Designing a minibinder against MhqR

The target is the HTH-type transcriptional regulator MhqR from Alphaproteobacteria.

Target sequence: MDSSDETALHQDAALSRTRLALWQKLQKSASVIEDELRRRLRRDCDSTLPRFDVMAELAAAPDGLKMSEISDRLRVSAGNVTGIVDKLAEEGLARRVAVPGDRRASRVELTEKGQGAFAVLARIYESWINEMLGNLNLDDVEGMILRLDRLVDALDTDEFGALSRKSEER

Starting binder sequence: GKVFKKDDLEELVADFNELERLALAKDDLDAIIRYLEKMSEKHSPELVIPMLNEAADILEGSGLYDDHMEYKREWLERNK

Folding the sequences together gives this model.
């Protein structure tokens, strides 16, 4: 092993450990932010983060979503989503609409009251996010978004998907 | 310290919409300030700050903006 090969091997090992550290920092950062959001939603809005997330998905889908679509997008159990939707409907914030041809499925949509309520919650939530991320300037935020977008795009490529599919077939 | 009641969502939405109504009129900063002081007695700082910011967003470009931003600065100092 010549000096060039040893340096490259050392750089590969250092990069590997640094990537692991980056992943751990991303997990910690998300956890700290989520914990504070949960605390504020419970204290100040008598709400929860899963409830906010359900309302957000419904607000972004004006034609409504099936229960399974909500569960899949949020990666939350179907039982938990059902409980949240039932409570929102009880409060007049959401309603269920039967899906033609499927008696076991329903679409959920926000009512006009629910849209108005979510608009207020979204403004509050955005203000809290701005506060929590307030030590990052615009260049910091834009640079981080760009890098995260590139990461997600690389994981979603046909080449990456093909490699994953090939691994499963073995 | 001050103890703030938990608010239900319906009451919070009504309070926020009234602030929006006052700010959209763009004609009476004193009314906006009086309302925000009332909200400060009712809600935690973490709920009043979004109201201050919403009013600022609405008032941006109006003749009330600079005075509102001075009020916001003073409010934040008082409620550290």
């Amino acid at each position: 092993m010549d000096s060039s090969d040893e340096t490259a091997l050392h750089q590969d090992a250092a990069l590997s450990r640094t990537r692991l550290a980056l992943w751990q920092k991303l997990q910690k950062s998300a956890s700290v932010i989520e914990d504070e959001l949960r605390r504020r939603l419970r204290r100040d809005c008598d709400s929860t983060l899963p409830r906010f997330d359900v309302m957000a998905e419904l607000a972004a889908a004006p034609d409504g979503l099936k229960m399974s679509e909500i569960s899949d997008r949020l990666r939350v159990s179907a039982g938990n989503v059902t409980g949240i939707v039932d409570k929102l409907a009880e409060e007049g914030l959401a309603r269920r609409v039967a899906v033609p041809g499927d008696r076991r499925a329903s679409r959920v949509e926000l009512t006009e009251k629910g849209q108005g309520a979510f608009a207020v919650l979204a403004r509050i939530y955005e203000s809290w996010i701005n506060e929590m991320l307030g030590n990052l300037n615009l260049d910091d935020v834009e640079g981080m978004i760009l890098r995260l977008d590139r990461l997600v795009d690389a994981l979603d490529t046909d080449e990456f998907g093909a490699l994953s599919r090939k691994s499963e077939e073995r | 310290g001050k103890v703030f009641k938990k608010d239900d969502l319906e009451e919070l939405v009504a309070d926020f919409n009234e602030l929006e109504r006052l700010a959209l009129a763009k004609d009476d900063l004193d009314a906006i300030i009086r309302y925000l002081e009332k909200m400060s007695e009712k809600h935690s700082p973490e709920l009043v700050i979004p109201m201050l910011n919403e009013a600022a967003d609405i008032l941006e470009g109006s003749g009330l903006y600079d005075d509102h931003m001075e009020y916001k600065r003073e409010w934040l100092e008082r409620n550290k």

Every structure and every change in binding described here is computed, and none has been measured.

1. Is p.Ser44Arg expected to enhance or reduce affinity? Prediction: enhance it. Ser44, in a binder loop, only grazes target Arg43 and Asp44. Arginine reaches farther, lying against Arg43 and forming a salt bridge with Asp44, which apparently outweighs the cost of bringing positive charges together. This variant becomes the parent, the design on which further swaps are made.

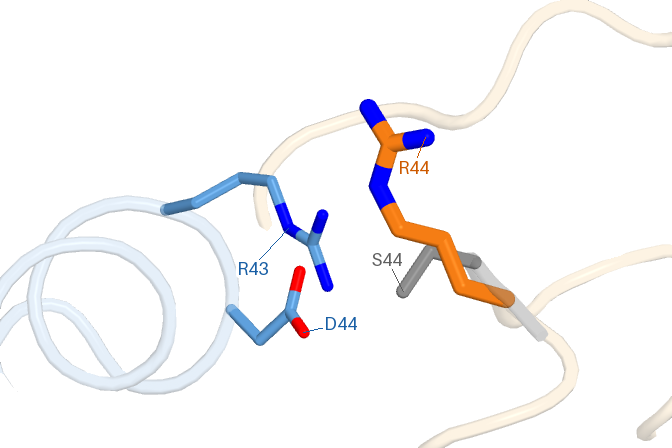
The p.Ser44Arg swap beside target Arg43 and Asp44, with the old side chain gray, the new one orange and target residues blue. Only one of the repeated predictions is pictured each time, with dashes for its possible hydrogen bonds; the text follows the consensus of the predictions, so the two can differ.

2. Gain, loss or no change from p.Phe16Met? Prediction: a large loss. Phe16, on binder helix 1, rests against target Val120 and Ile124. The methionine variant cannot be placed reliably on the target, so its contacts are unknown. A flexible chain may be a poor substitute for a broad, rigid ring on this hydrophobic patch. The parent keeps Phe16.

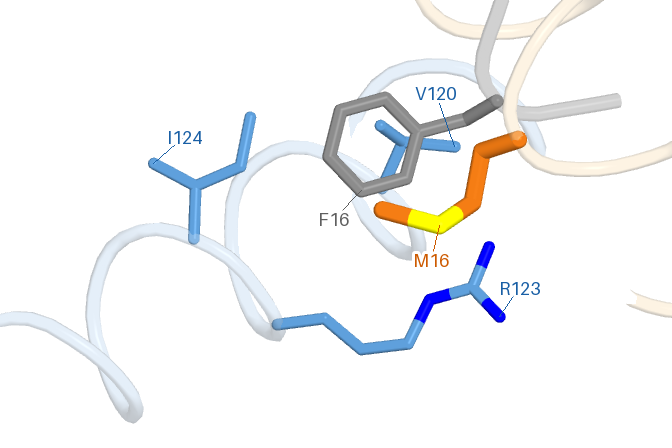
The p.Phe16Met swap with target Val120, Arg123 and Ile124.

3. If the p.Glu46Thr + p.Glu54Met variant were made, would it lose grip on the target? Prediction: no, its grip would tighten. Both swaps lie on binder helix 3. Thr46 gives up glutamate's salt bridge to target Arg43, but lies against Arg40, hydrogen-bonds to Arg43 and Asp44, and keeps a backbone hydrogen bond with Trp128. Met54 still leans on target Arg123, without the former salt bridge, and binder Asn53 regains a hydrogen bond to target Ser127. Removing a negative charge near target Asp44 may help, but neither swap can be credited alone. Both carry forward.

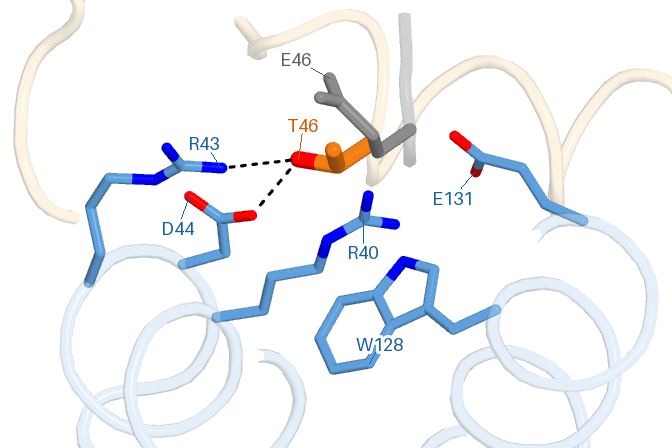
The p.Glu46Thr swap with target Arg40, Arg43, Asp44, Trp128 and Glu131.

4. Should p.Leu12Val raise or lower affinity? Prediction: raise it. Leu12, on binder helix 1, sits against target Cys45 and Ile124, whereas the shorter valine only brushes Asp44 and Ile124. These lighter contacts do not explain the improvement. Val12 joins the parent.

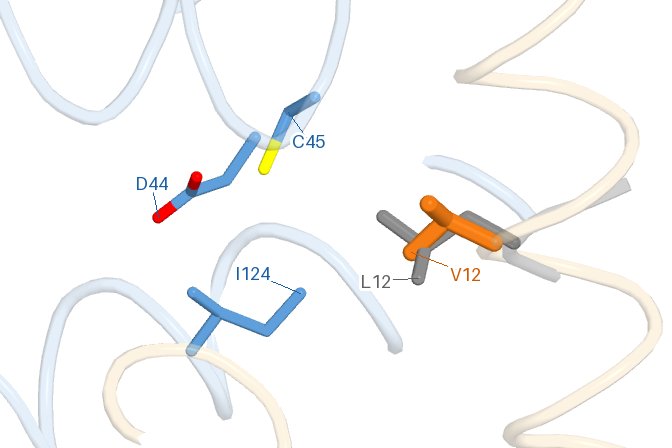
The p.Leu12Val swap with target Asp44, Cys45 and Ile124.

5. Does p.Asp7Pro bring a gain, a loss or no change? Prediction: a gain. Asp7, in a binder loop, makes glancing contact with target Asp46, while proline settles against target Asp44. The benefit could come from stiffening the loop, from removing a negative charge beside acidic target residues, or from both. Pro7 is kept.

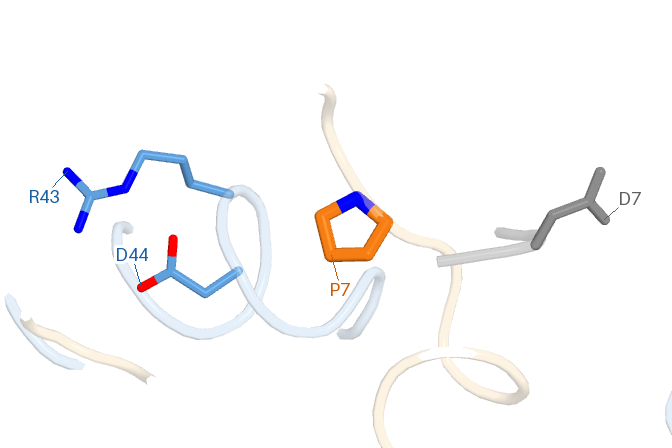
The p.Asp7Pro swap near target Arg43 and Asp44, with the old binder overlaid on the new pose.

6. Would p.Pro50Met + p.Met54Glu loosen the binder's grip? Prediction: yes, greatly. On the parent's helix 3, Pro50 fits against target Ile124 and Ser127, and Met54 against Arg123. The variant yields no trustworthy bound arrangement. Earlier parents tolerate Glu54, so suspicion falls on replacing the compact proline with a long chain, although this step does not separate the swaps. Neither is kept.

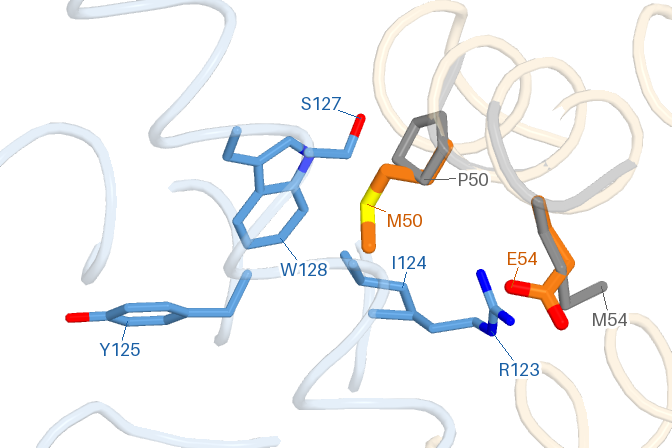
The p.Pro50Met + p.Met54Glu variant overlaid on the parent's pose, with target Arg123, Ile124, Tyr125, Ser127 and Trp128.

7. Is p.Phe16Trp expected to be affinity-enhancing or affinity-reducing? Prediction: neither. Tryptophan preserves the binder's contacts with target Val120 and Ile124 and also reaches Arg123, to no clear benefit. Read alongside step 2, this suggests that an aromatic ring matters here more than its exact size. Phe16 stays.

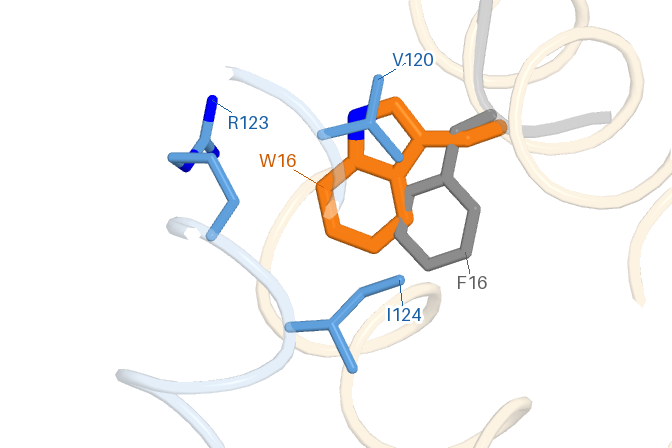
The p.Phe16Trp swap with target Val120, Arg123 and Ile124.

8. Gain, loss or no change from p.Thr46Leu? Prediction: a loss. Leucine keeps the backbone hydrogen bond with target Trp128 and touches Glu131 in place of Arg40, but it has no hydroxyl to offer Arg43 and Asp44. Binder Asn53 also loses its hydrogen bond to target Ser127. A hydrocarbon side chain seems ill suited to this charged patch, and the parent retains Thr46.

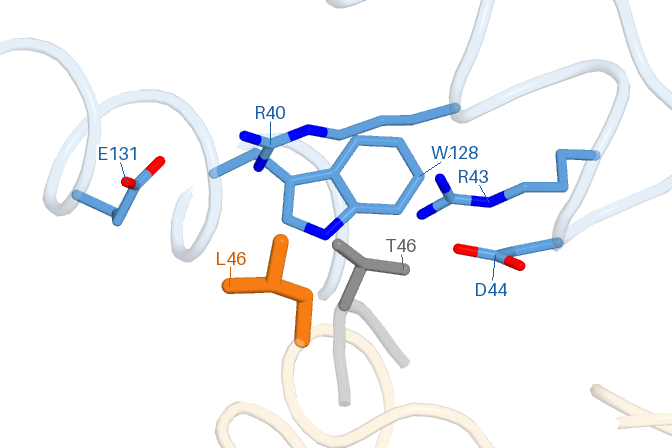
The p.Thr46Leu swap with target Arg40, Arg43, Asp44, Trp128 and Glu131.

9. Would a binder carrying p.Thr46Arg lose grip on the target? Prediction: yes, its grip would loosen. Arginine lies along target Arg40 and Asp44 and preserves the backbone bond with Trp128. However, it forfeits threonine's hydrogen bonds to target Arg43 and Asp44 and puts a positive charge near Arg40 and Arg43. Repulsion may contribute, though the leucine result suggests that the missing bonds matter too. Thr46 remains.

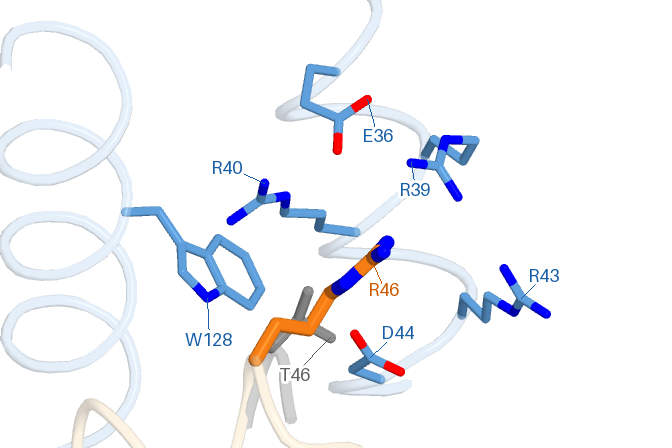
The p.Thr46Arg swap with target residues including Arg40, Arg43, Asp44 and Trp128.

10. Should p.Leu9Phe strengthen or weaken binding? Prediction: neither. Leu9, on binder helix 1, contacts target Leu121. Phenylalanine keeps that contact, extends to target Leu93 and Ala117, and adds a backbone hydrogen bond with Asp46. Meanwhile, binder Val12 meets target Cys45, and binder Val13 comes away from target Val120. These shifts may offset one another, so touching more of the target need not help. Leu9 stays.

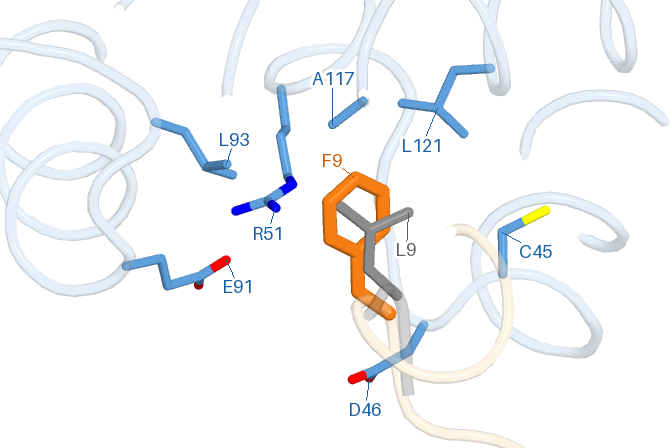
The p.Leu9Phe swap with target residues including Cys45, Asp46, Leu93, Ala117 and Leu121.

11. Is p.Trp75Phe a gain, a loss or no change? Prediction: essentially no change. Position 75 lies on binder helix 4, where neither ring makes lasting contact with the target, which probably explains why the exchange matters so little. The parent keeps Trp75.

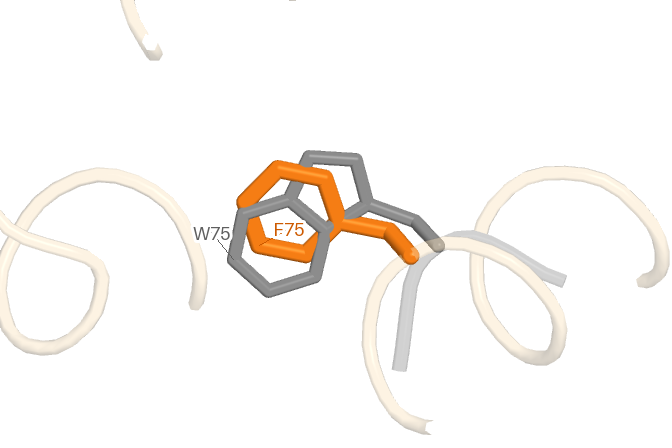
The p.Trp75Phe swap, with no target residue near enough to draw.

12. If the p.Pro50Ala variant were made, would its hold weaken? Prediction: yes, sharply. Alanine still touches target Ile124 but loses proline's contact with Ser127. A lone methyl group probably fills this spot less well, and proline's ring may also help set the local shape of binder helix 3. Pro50 is retained.

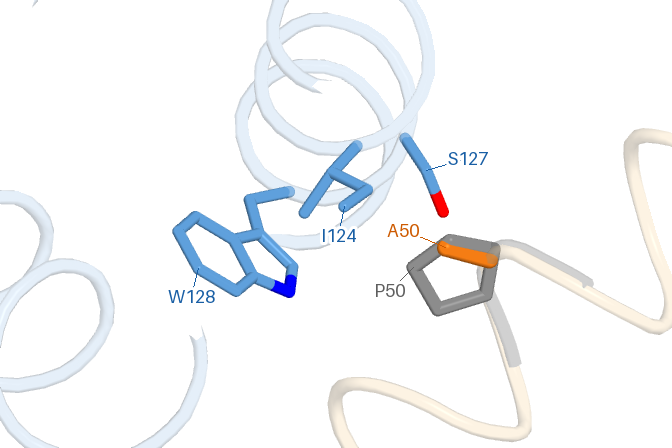
The p.Pro50Ala swap with target Ile124, Ser127 and Trp128.

13. Is p.Pro50Tyr + p.Met54Leu expected to enhance or reduce affinity? Prediction: reduce it severely. The parent's Pro50 and Met54 cover target Ile124, Ser127 and Arg123, but the variant's placement is too uncertain to assign contacts. Tyrosine may be too bulky for the space proline occupies, though leucine could share the blame. Both swaps are dropped.

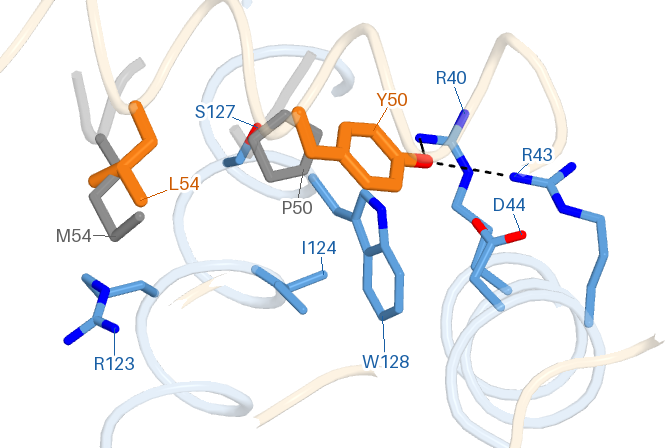
The p.Pro50Tyr + p.Met54Leu swaps with target residues including Arg123, Ile124, Ser127 and Trp128.

14. Gain, loss or no change from p.Leu9Ile? Prediction: a loss. Both side chains rest on target Leu121, so the contacts leave the difference unexplained. Unlike leucine and phenylalanine, isoleucine branches right next to the backbone, which may fit this part of binder helix 1 less comfortably. Leu9 remains.

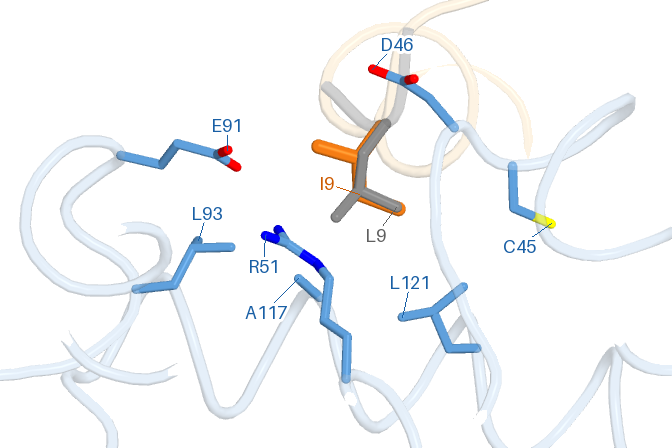
The p.Leu9Ile swap with target residues including Leu93, Ala117 and Leu121.

15. Would p.Lys6Tyr cost the binder any grip? Prediction: no, its grip stays about the same. Lys6, in a binder loop, hydrogen-bonds to the backbone of target Arg42 and forms a salt bridge with Asp46. Tyrosine trades these for contact with target Arg43, apparently an even exchange. The parent keeps Lys6.

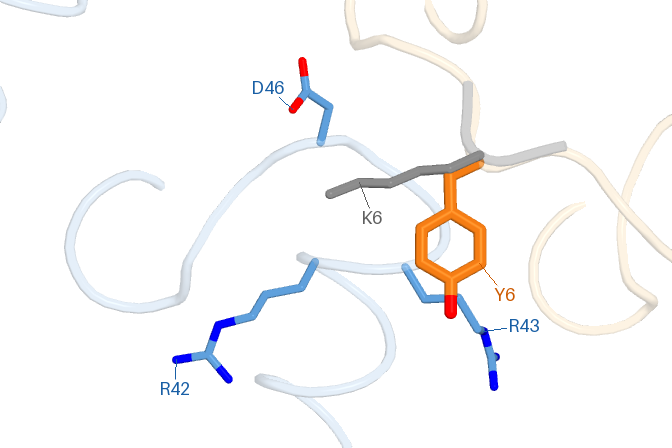
The p.Lys6Tyr swap with target Arg42, Arg43 and Asp46.

16. Should p.Pro50Val raise or lower affinity? Prediction: lower it. Valine maintains proline's contacts with target Ile124 and Ser127 and adds Arg123, but binder Asn53 loses its hydrogen bond to Ser127. The setback is milder than with alanine, perhaps because valine approaches proline's size, though without its backbone constraint. Pro50 stays.

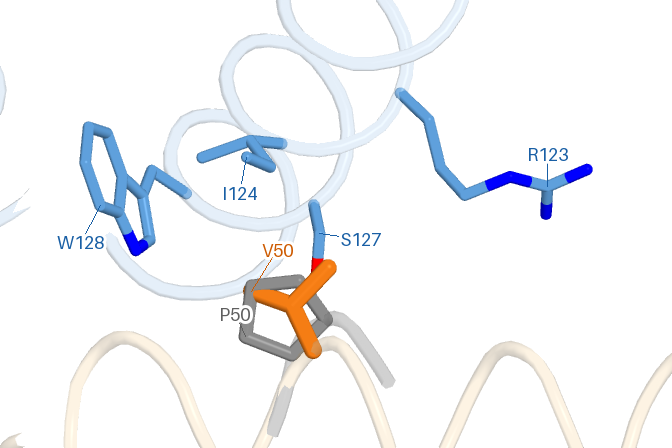
The p.Pro50Val swap with target Arg123, Ile124, Ser127 and Trp128.

The best design in the series is the parent left by step 5, carrying p.Asp7Pro + p.Leu12Val + p.Ser44Arg + p.Glu46Thr + p.Glu54Met. It is predicted to bind far better than the starting binder, and its interface is modelled with confidence.

Final binder sequence: GKVFKKPDLEEVVADFNELERLALAKDDLDAIIRYLEKMSEKHRPTLVIPMLNMAADILEGSGLYDDHMEYKREWLERNK

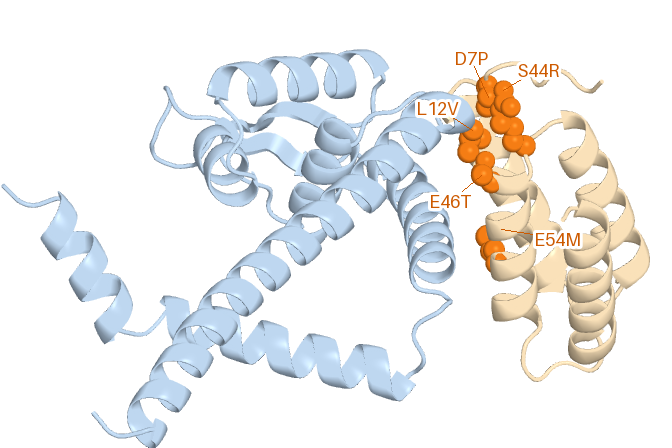
The whole final complex, with the target pale blue, the binder pale orange and side chains that differ from the start as orange spheres.

What does MhqR want from a binder? Along the target helix bearing Val120, Leu121, Ile124 and Ser127, the predictions favor nonpolar side chains of particular shapes: leucine or phenylalanine at binder position 9, valine over leucine at 12, an aromatic ring at 16 and, especially, proline at 50. Binder Val13, Leu47 and Met54 extend this surface, while Glu10, Asn53 and Asp57 make polar links to target Lys113, Ser127 and Arg123, respectively, though none of these is tested alone.

At the charged target patch from Arg40 to Asp46, the predictions favor a binder with proline at 7, arginine at 44 to pair with target Asp44, and a small hydrogen-bonding threonine at 46. Binder positions 6 and 75 tolerate the swaps tried. The choices predicted to weaken binding, and so best avoided, are isoleucine at 9, methionine at 16, leucine or arginine at 46, and giving up the proline at 50.